Editing an antibody against a HIT family protein

The starting design is an antibody Fv that sits across a helical face of a HIT family protein from Gammaproteobacteria. Its heavy chain gathers around a tryptophan, while its light chain reaches the target's C-terminal tail. All structures and binding effects here are computed, not measured.

Target sequence: MTDFSLHPQLEADCHWVGRLENCQILLHHNAGVPWYIVVPETAAGELHEMGMAERADVDWVLDAMARFIKHHHGSERINLGAIGNRVPQLHIHVIGRSEGDPCWPDAVWGHLPEGPAWSEAAIEAIRQQAPVEA

Starting design: VH: QVQLVQSGAEVKKPGSSVKVSCKASGGIFLDYFIHWVRQAPGQGLEWMGIIRPISGRTYYNQRFKGRVTITADESTSTAYMELSSLRSEDTAVYYCARSEYPPPSYNYMDVWGQGTLVTVSS VL: DIVMTQTPLSLSVTPGQPASISCRSSQSIPTNSPFLYLHWYLQKPGQSPQLLIYEISNRASGVPDRFSGSGSGTDFTLKISRVEAEDVGVYYCMQSKLRPYTFGQGTKLEIK

Computed backbone of the complex, before any changes:
Amino acid sequence: MTDFSLHPQLEADCHWVGRLENCQILLHHNAGVPWYIVVPETAAGELHEMGMAERADVDWVLDAMARFIKHHHGSERINLGAIGNRVPQLHIHVIGRSEGDPCWPDAVWGHLPEGPAWSEAAIEAIRQQAPVEA
Amino acid sequence: QVQLVQSGAEVKKPGSSVKVSCKASGGIFLDYFIHWVRQAPGQGLEWMGIIRPISGRTYYNQRFKGRVTITADESTSTAYMELSSLRSEDTAVYYCARSEYPPPSYNYMDVWGQGTLVTVSS
Amino acid sequence: DIVMTQTPLSLSVTPGQPASISCRSSQSIPTNSPFLYLHWYLQKPGQSPQLLIYEISNRASGVPDRFSGSGSGTDFTLKISRVEAEDVGVYYCMQSKLRPYTFGQGTKLEIK
Repeated sequence: MTDFSLHPQLEADCHWVGRLENCQILLHHNAGVPWYIVVPETAAGELHEMGMAERADVDWVLDAMARFIKHHHGSERINLGAIGNRVPQLHIHVIGRSEGDPCWPDAVWGHLPEGPAWSEAAIEAIRQQAPVEA
Repeated sequence: QVQLVQSGAEVKKPGSSVKVSCKASGGIFLDYFIHWVRQAPGQGLEWMGIIRPISGRTYYNQRFKGRVTITADESTSTAYMELSSLRSEDTAVYYCARSEYPPPSYNYMDVWGQGTLVTVSS
Repeated sequence: DIVMTQTPLSLSVTPGQPASISCRSSQSIPTNSPFLYLHWYLQKPGQSPQLLIYEISNRASGVPDRFSGSGSGTDFTLKISRVEAEDVGVYYCMQSKLRPYTFGQGTKLEIK
């Protein structure tokens, strides 16, 4: 666990936001929806493979991120998903959803069109406001 | 309601260790974060570290350089702080305090123990 | 580490008069967040610290409404609108944005 490294595809697709407990927090480049990714620092490939103690910290991180997303972005709903078909490193999507977003009411995975990028100011605001450590 | 009861005062010699206990009651221990804070005589408060009992995950203030070990025993709802290689400047009152899950209460200590005086003298 | 600086360090107040304590952080503390990381504690003589104000401006249970907290960025203030004898003790601000969590030096409040 001390040698944890983030999968290259997640690095390519995301801005790094910070670290919370045992998780790396990422923001997907596509600003069409508030699309965060929580990456537990674990050798487990899927959530059910994690021990109960390790899982408890991840669950807390998911709750904190959901609350942040609703507050910071004004999202009406949170969608959660762990989809390891292309990137097998365990990562959990935490996505803010609202009526009028590009995919409403459907899931964003495989459906979100190319969208705008996050501005540098928006990324910095997220890093300052999110429940992460530098 | 929620209470934290600490072990009694201790007198220790330099170079020894002390282990202070903090027994929780009146809530769900596994939902807590337990902090340890010390106060030298006539001085302010100094945060030492934190444990989450359900996971055993800890974070220590580096000012103590690995002399502090914080543990928890879920079966007895008790947290422990052990400070090793004691020096005279470790003479202080040691407090345990909790913050609770879920957020946003994670960030502040709303219930404190009564404190444990540890005196280090030759 | 985030350094928390309180002023004044000592305060002597006539009963019934207001008091104000300043707390400044060495780094900005977010105030537009569901998680607010600035808190105030009171340690009465001979007692453990007790939570007074959490998340900048919320009074803890049992805390009278003469206590109020405010601030943003690096500057935070605790106010007591009318000081009473029971308010004596040492007041500490604390940040919980980054570990290690840190306290201000304390402000001792006394009655004239």

Antibody residues carry H: or L: for the heavy or light chain, and target residues have no prefix. Numbering is sequential along each chain. The baseline is the best design so far.

What does L:F35L do in CDR-L1? Prediction: it is expected to hurt badly. L:Phe35 lies against Ala64, Arg67 and Pro131, and with leucine the antibody has no reliable placement. A broad, flat ring may bridge helix and tail better than a smaller, branched side chain.

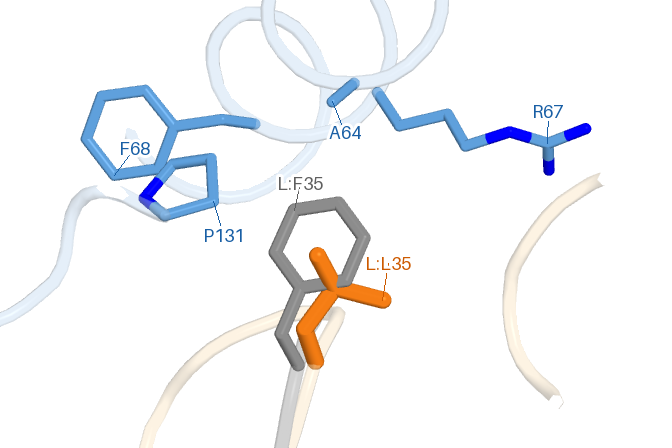
L:F35L, with the old side chain gray, the new one orange, and target residues Ala64, Arg67, Phe68 and Pro131 blue. Only one of the repeated predictions is pictured each time, with dashes for its possible hydrogen bonds; only those that persist from model to model count as bonds in the text.

How do L:S33Q and L:F35D fare in the same loop? Prediction: the pair greatly underperforms in silico. L:Ser33 originally hydrogen-bonds to the Gln129 backbone, but the variant's contacts are uncertain. Replacing the ring with a charge is a plausible cost, though either edit could be responsible.

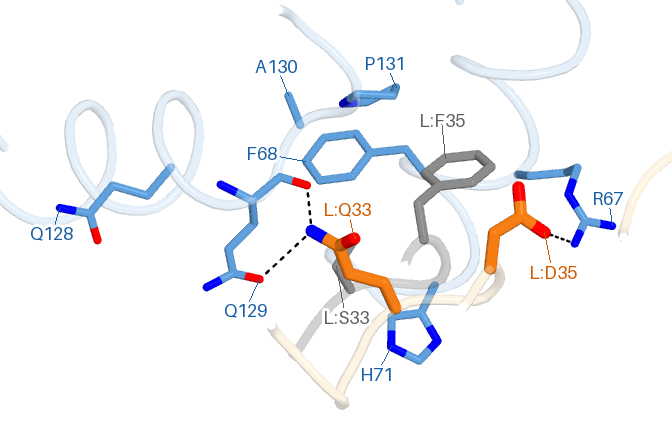
L:S33Q and L:F35D near Arg67, Phe68, Gln129 and Pro131.

What about H:P102D in CDR-H3 with L:R99S in CDR-L3? Prediction: computed binding is far weaker, and no dependable arrangement emerges. H:Pro102 only grazes Arg67, whereas L:Arg99 forms salt bridges with Glu21 and Glu133. Short, neutral serine cannot replace those, which may explain the drop.

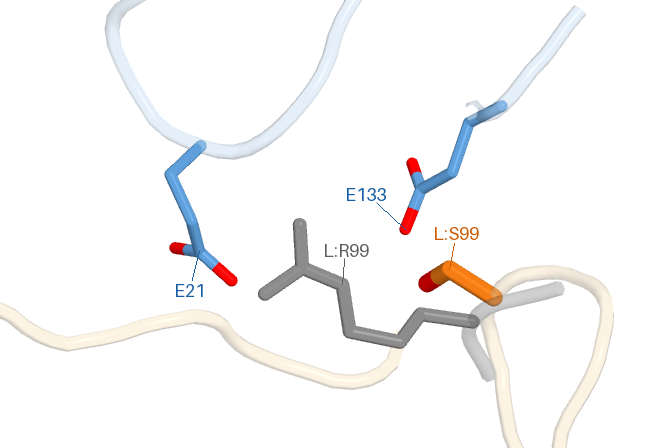
L:R99S overlaid on the baseline pose, beside Glu21 and Glu133.

Does H:Y106I in CDR-H3 matter? Prediction: the effect is about neutral, so the baseline stays. Isoleucine rests on Trp60 as tyrosine does, and H:Pro104 picks up contact with Arg67. Nonpolar bulk seems sufficient here.

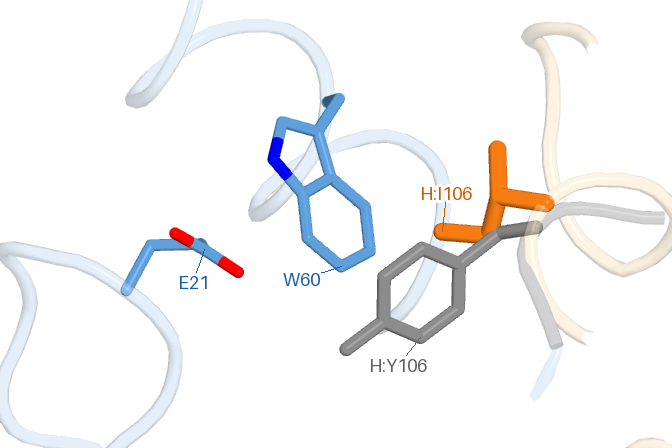
H:Y106I with Glu21 and Trp60.

What follows from H:R57E in CDR-H2 plus H:Y101L in CDR-H3? Prediction: the effect is strongly negative. In the baseline, H:Arg57 pairs with Glu21 and touches Asn22, despite the nearby positive Arg19, while H:Tyr101 leans on Trp60. The variant cannot be placed reliably. Repulsion from Glu21 or loss of the aromatic ring could each contribute.

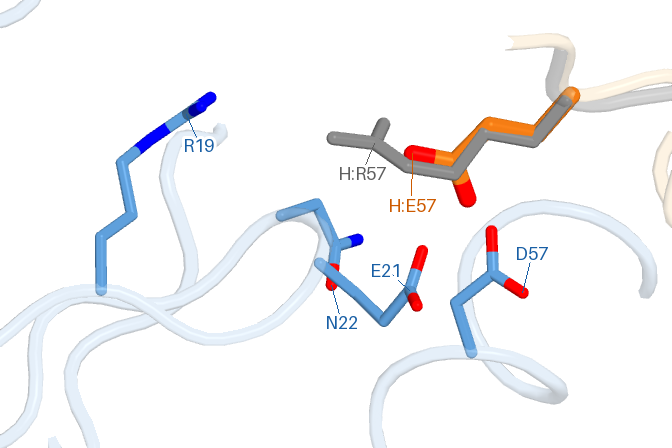
H:R57E overlaid on the baseline pose, near Arg19, Glu21, Asn22 and Asp57.

How does L:P34D in CDR-L1 combine with L:R99K? Prediction: the combination is expected to hurt. Aspartate keeps proline's contact with His71 but loses Phe68, an unlikely partner for a charge. Lysine keeps the salt bridge to Glu133 but loses Glu21. Either loss may matter.

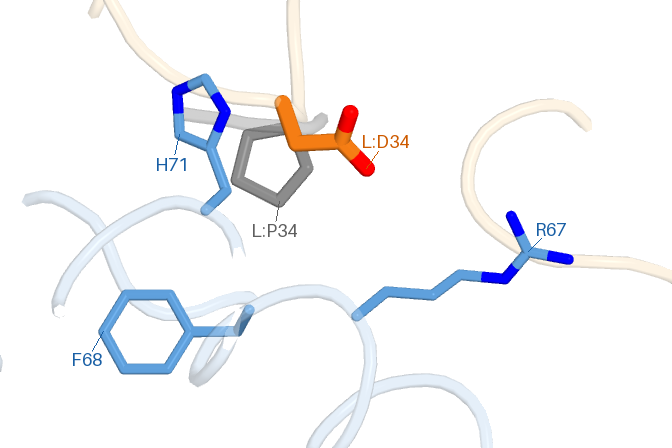
L:P34D beside Arg67, Phe68 and His71.

What happens with H:R52S in CDR-H2? Prediction: modelled binding is weaker. H:Arg52 forms a salt bridge with Asp57 and a hydrogen bond to the Ala56 backbone, while serine simply touches Trp60. H:Ile54 and H:Pro102 also meet Trp60, but H:Tyr101 leaves it and H:Arg57 loses its packing against Glu21. The new contacts apparently fail to compensate.

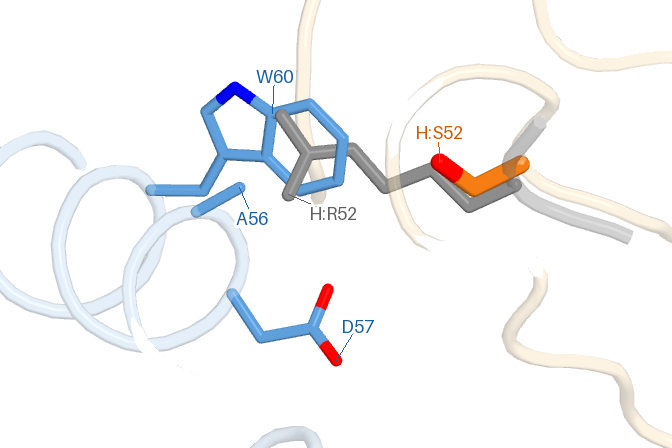
H:R52S with Ala56, Asp57 and Trp60.

And H:R52N together with L:N32H in CDR-L1? Prediction: this variant underperforms severely in silico, with no trustworthy pose. L:Asn32 only brushes His71 and Gln129 beforehand, so suspicion falls on removing the arginine that pairs with Asp57, although the histidine's effect is not isolated.

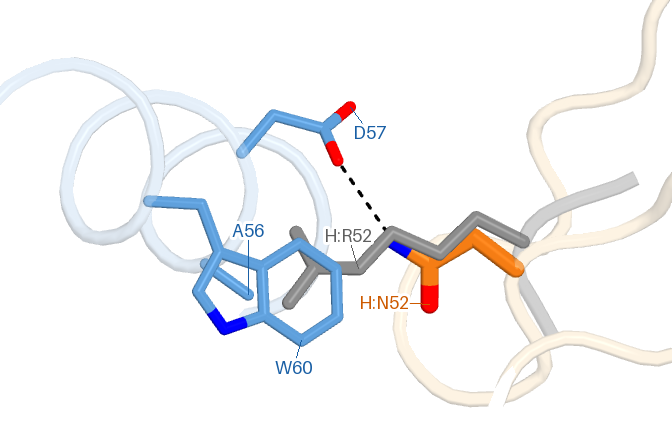
H:R52N beside Ala56, Asp57 and Trp60.

What does H:R52I do alone? Prediction: it is expected to hurt greatly. The antibody's placement becomes uncertain, and isoleucine's side chain offers neither a charge for Asp57 nor a hydrogen bond for Ala56. Arginine's reach and charge both appear useful.

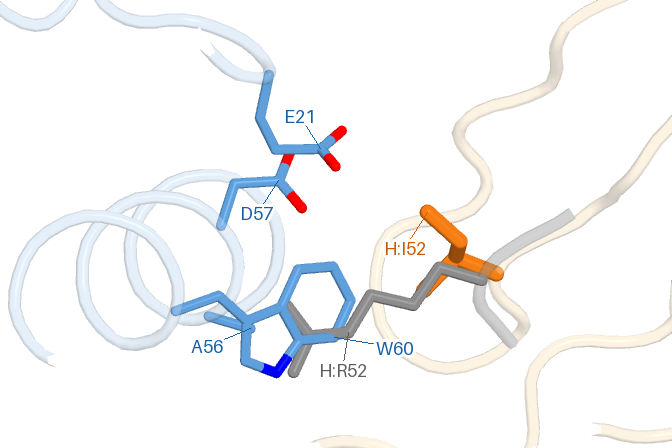
H:R52I near Glu21, Ala56, Asp57 and Trp60.

How do H:P104E in CDR-H3 and L:P34V in CDR-L1 fare? Prediction: the pair outperforms in silico and becomes the baseline. H:Pro104 has no steady partner, but glutamate forms a salt bridge with Arg67. L:Val34 retains Phe68 and His71, adds Arg67, and hydrogen-bonds through its backbone to His71, perhaps because valine has the amide hydrogen that proline lacks. Nearby, H:Tyr101 gains a backbone hydrogen bond to Trp60, and H:Pro103 meets Asp63. Neither edit can be credited alone.

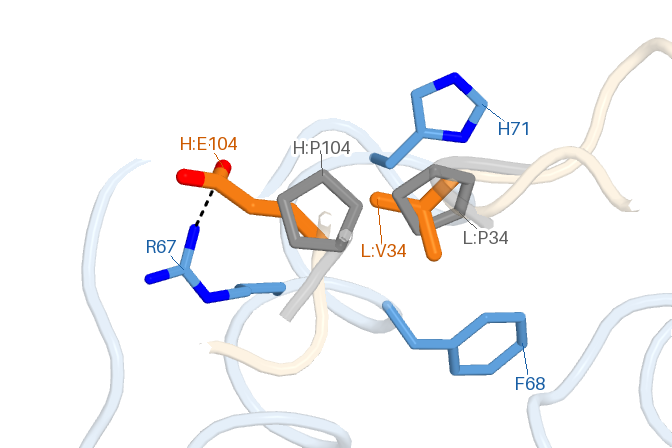
L:P34V and H:P104E with Arg67, Phe68 and His71.

What if H:Y106I comes with L:Y37I in CDR-L1? Prediction: the effect is negative. H:Ile106 still touches Trp60, while L:Ile37 loses tyrosine's faint contact with Pro131. The heavy chain gains packing on Ala56 and Arg67, but L:Lys97 lets go of Val132 and L:Leu98 of Glu133. Since H:Y106I alone is neutral in the starting design, L:Tyr37 may support CDR-L3's hold on the tail.

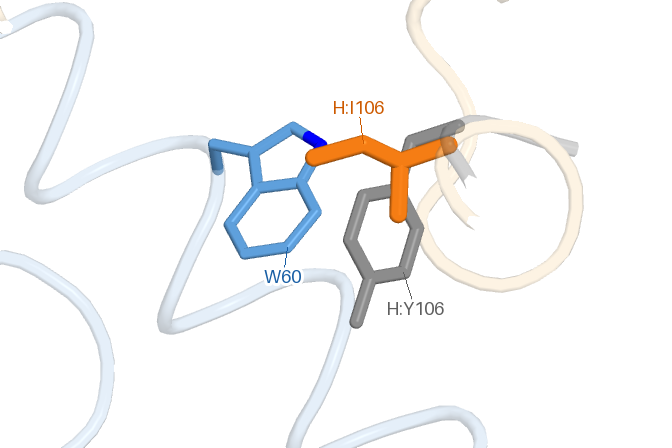
H:Y106I beside Trp60.

Where do H:Y106D and the reversal L:V34P lead? Prediction: computed binding is much weaker. Aspartate gives up Trp60 and sits near Glu21, where repulsion is likely. Proline loses valine's Arg67 contact and backbone bond to His71. H:Tyr101 trades its hydrogen bond to Trp60 for one to Asp63, and H:Pro103 loses both residues, though L:Pro30 gains Gln129. Both edits may contribute.

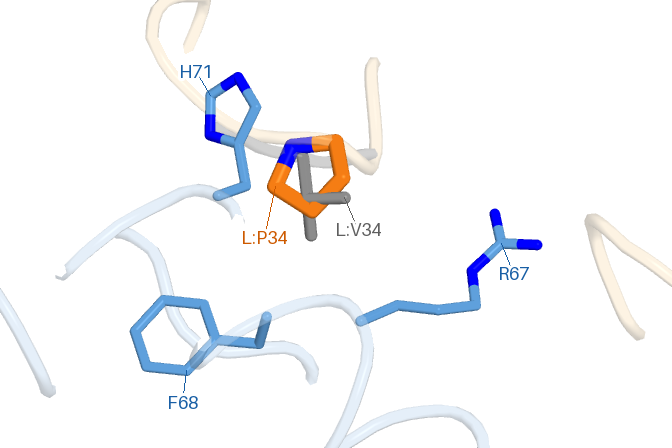
L:V34P with Arg67, Phe68 and His71.

How does H:R52I behave on this baseline? Prediction: the effect is again strongly negative, leaving no credible placement. Here H:Arg52 lies against Trp60 as well as bonding to Ala56 and Asp57, and a purely nonpolar replacement seems inadequate.

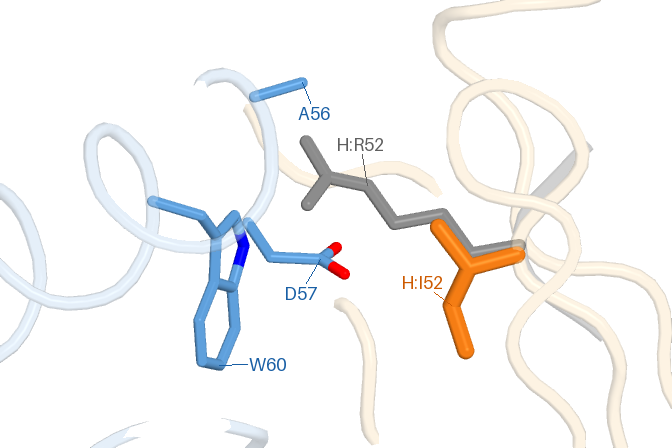
H:R52I overlaid on the baseline pose, with Ala56, Asp57 and Trp60.

What does L:K97R do in CDR-L3? Prediction: it is expected to help, and it joins the baseline. Lysine hydrogen-bonds to the Val132 backbone, while arginine also reaches the backbones of Gln128 and Ala130. The charge is unchanged, so the gain probably comes from the broad guanidinium group meeting the carbonyls where the helix gives way to the tail.

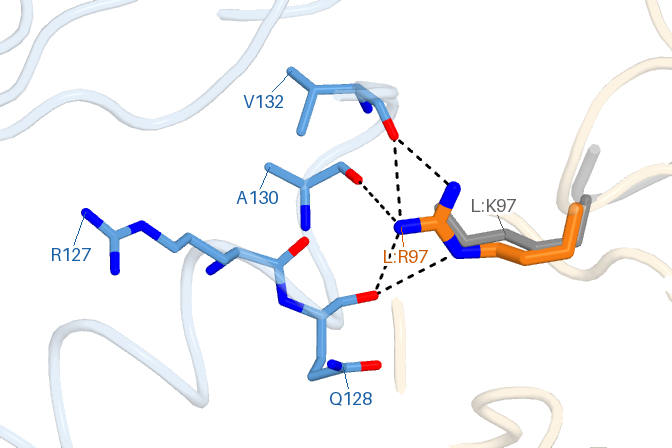
L:K97R with Arg127, Gln128, Ala130 and Val132.

What about H:P102D alone? Prediction: modelled binding is essentially unchanged, and the edit is not kept. Proline's glancing contact with Trp60 gives way to a salt bridge with Arg67. H:Glu104 adds packing against Arg67, and Phe68 switches from L:Val34 to L:Phe35. The contacts do not clearly explain the tie, though Arg67 already has an acidic partner.

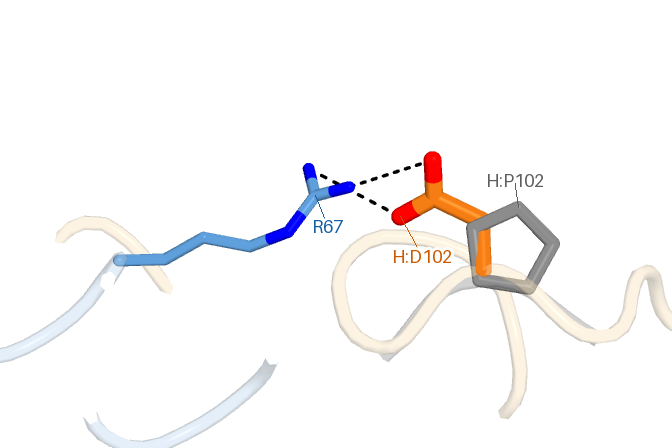
H:P102D beside Arg67.

The best design carries H:P104E, L:P34V and L:K97R. Its predicted binding is far stronger than the starting design's, and its interface is modelled with confidence.

Final design: VH: QVQLVQSGAEVKKPGSSVKVSCKASGGIFLDYFIHWVRQAPGQGLEWMGIIRPISGRTYYNQRFKGRVTITADESTSTAYMELSSLRSEDTAVYYCARSEYPPESYNYMDVWGQGTLVTVSS VL: DIVMTQTPLSLSVTPGQPASISCRSSQSIPTNSVFLYLHWYLQKPGQSPQLLIYEISNRASGVPDRFSGSGSGTDFTLKISRVEAEDVGVYYCMQSRLRPYTFGQGTKLEIK

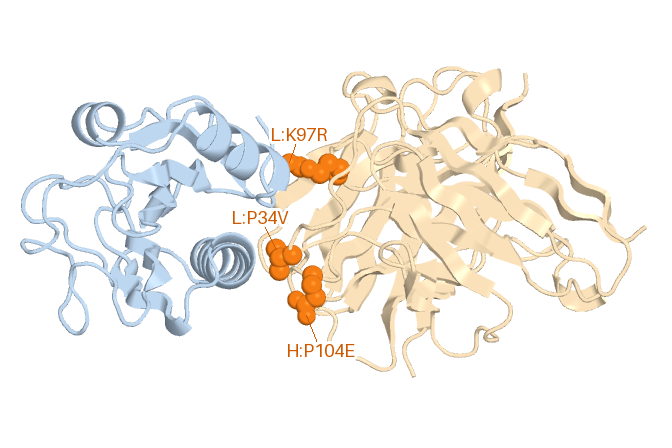
The final complex, with the target pale blue, the antibody pale orange, and side chains that differ from the start as orange spheres.

Against this target, the predictions favor nonpolar packing around Trp60, supplied by H:Phe33, H:Tyr101, H:Pro103 and tyrosine or isoleucine at H:106. They also favor arginine at H:52 for Asp57, phenylalanine at L:35 between Ala64 and Pro131, and arginine at L:97 for the tail's backbone. Paired edits give less direct support to glutamate at H:104 facing Arg67, valine at L:34 against Phe68 and His71, tyrosine at L:37, and arginines at H:57 and L:99 near the target's acids.

The predictions argue against shorter, neutral residues at H:52 and against losing the ring at L:35. More tentatively, they discourage acids beside Glu21 or on the nonpolar patch around Phe68, and they show no benefit from another acid at Arg67.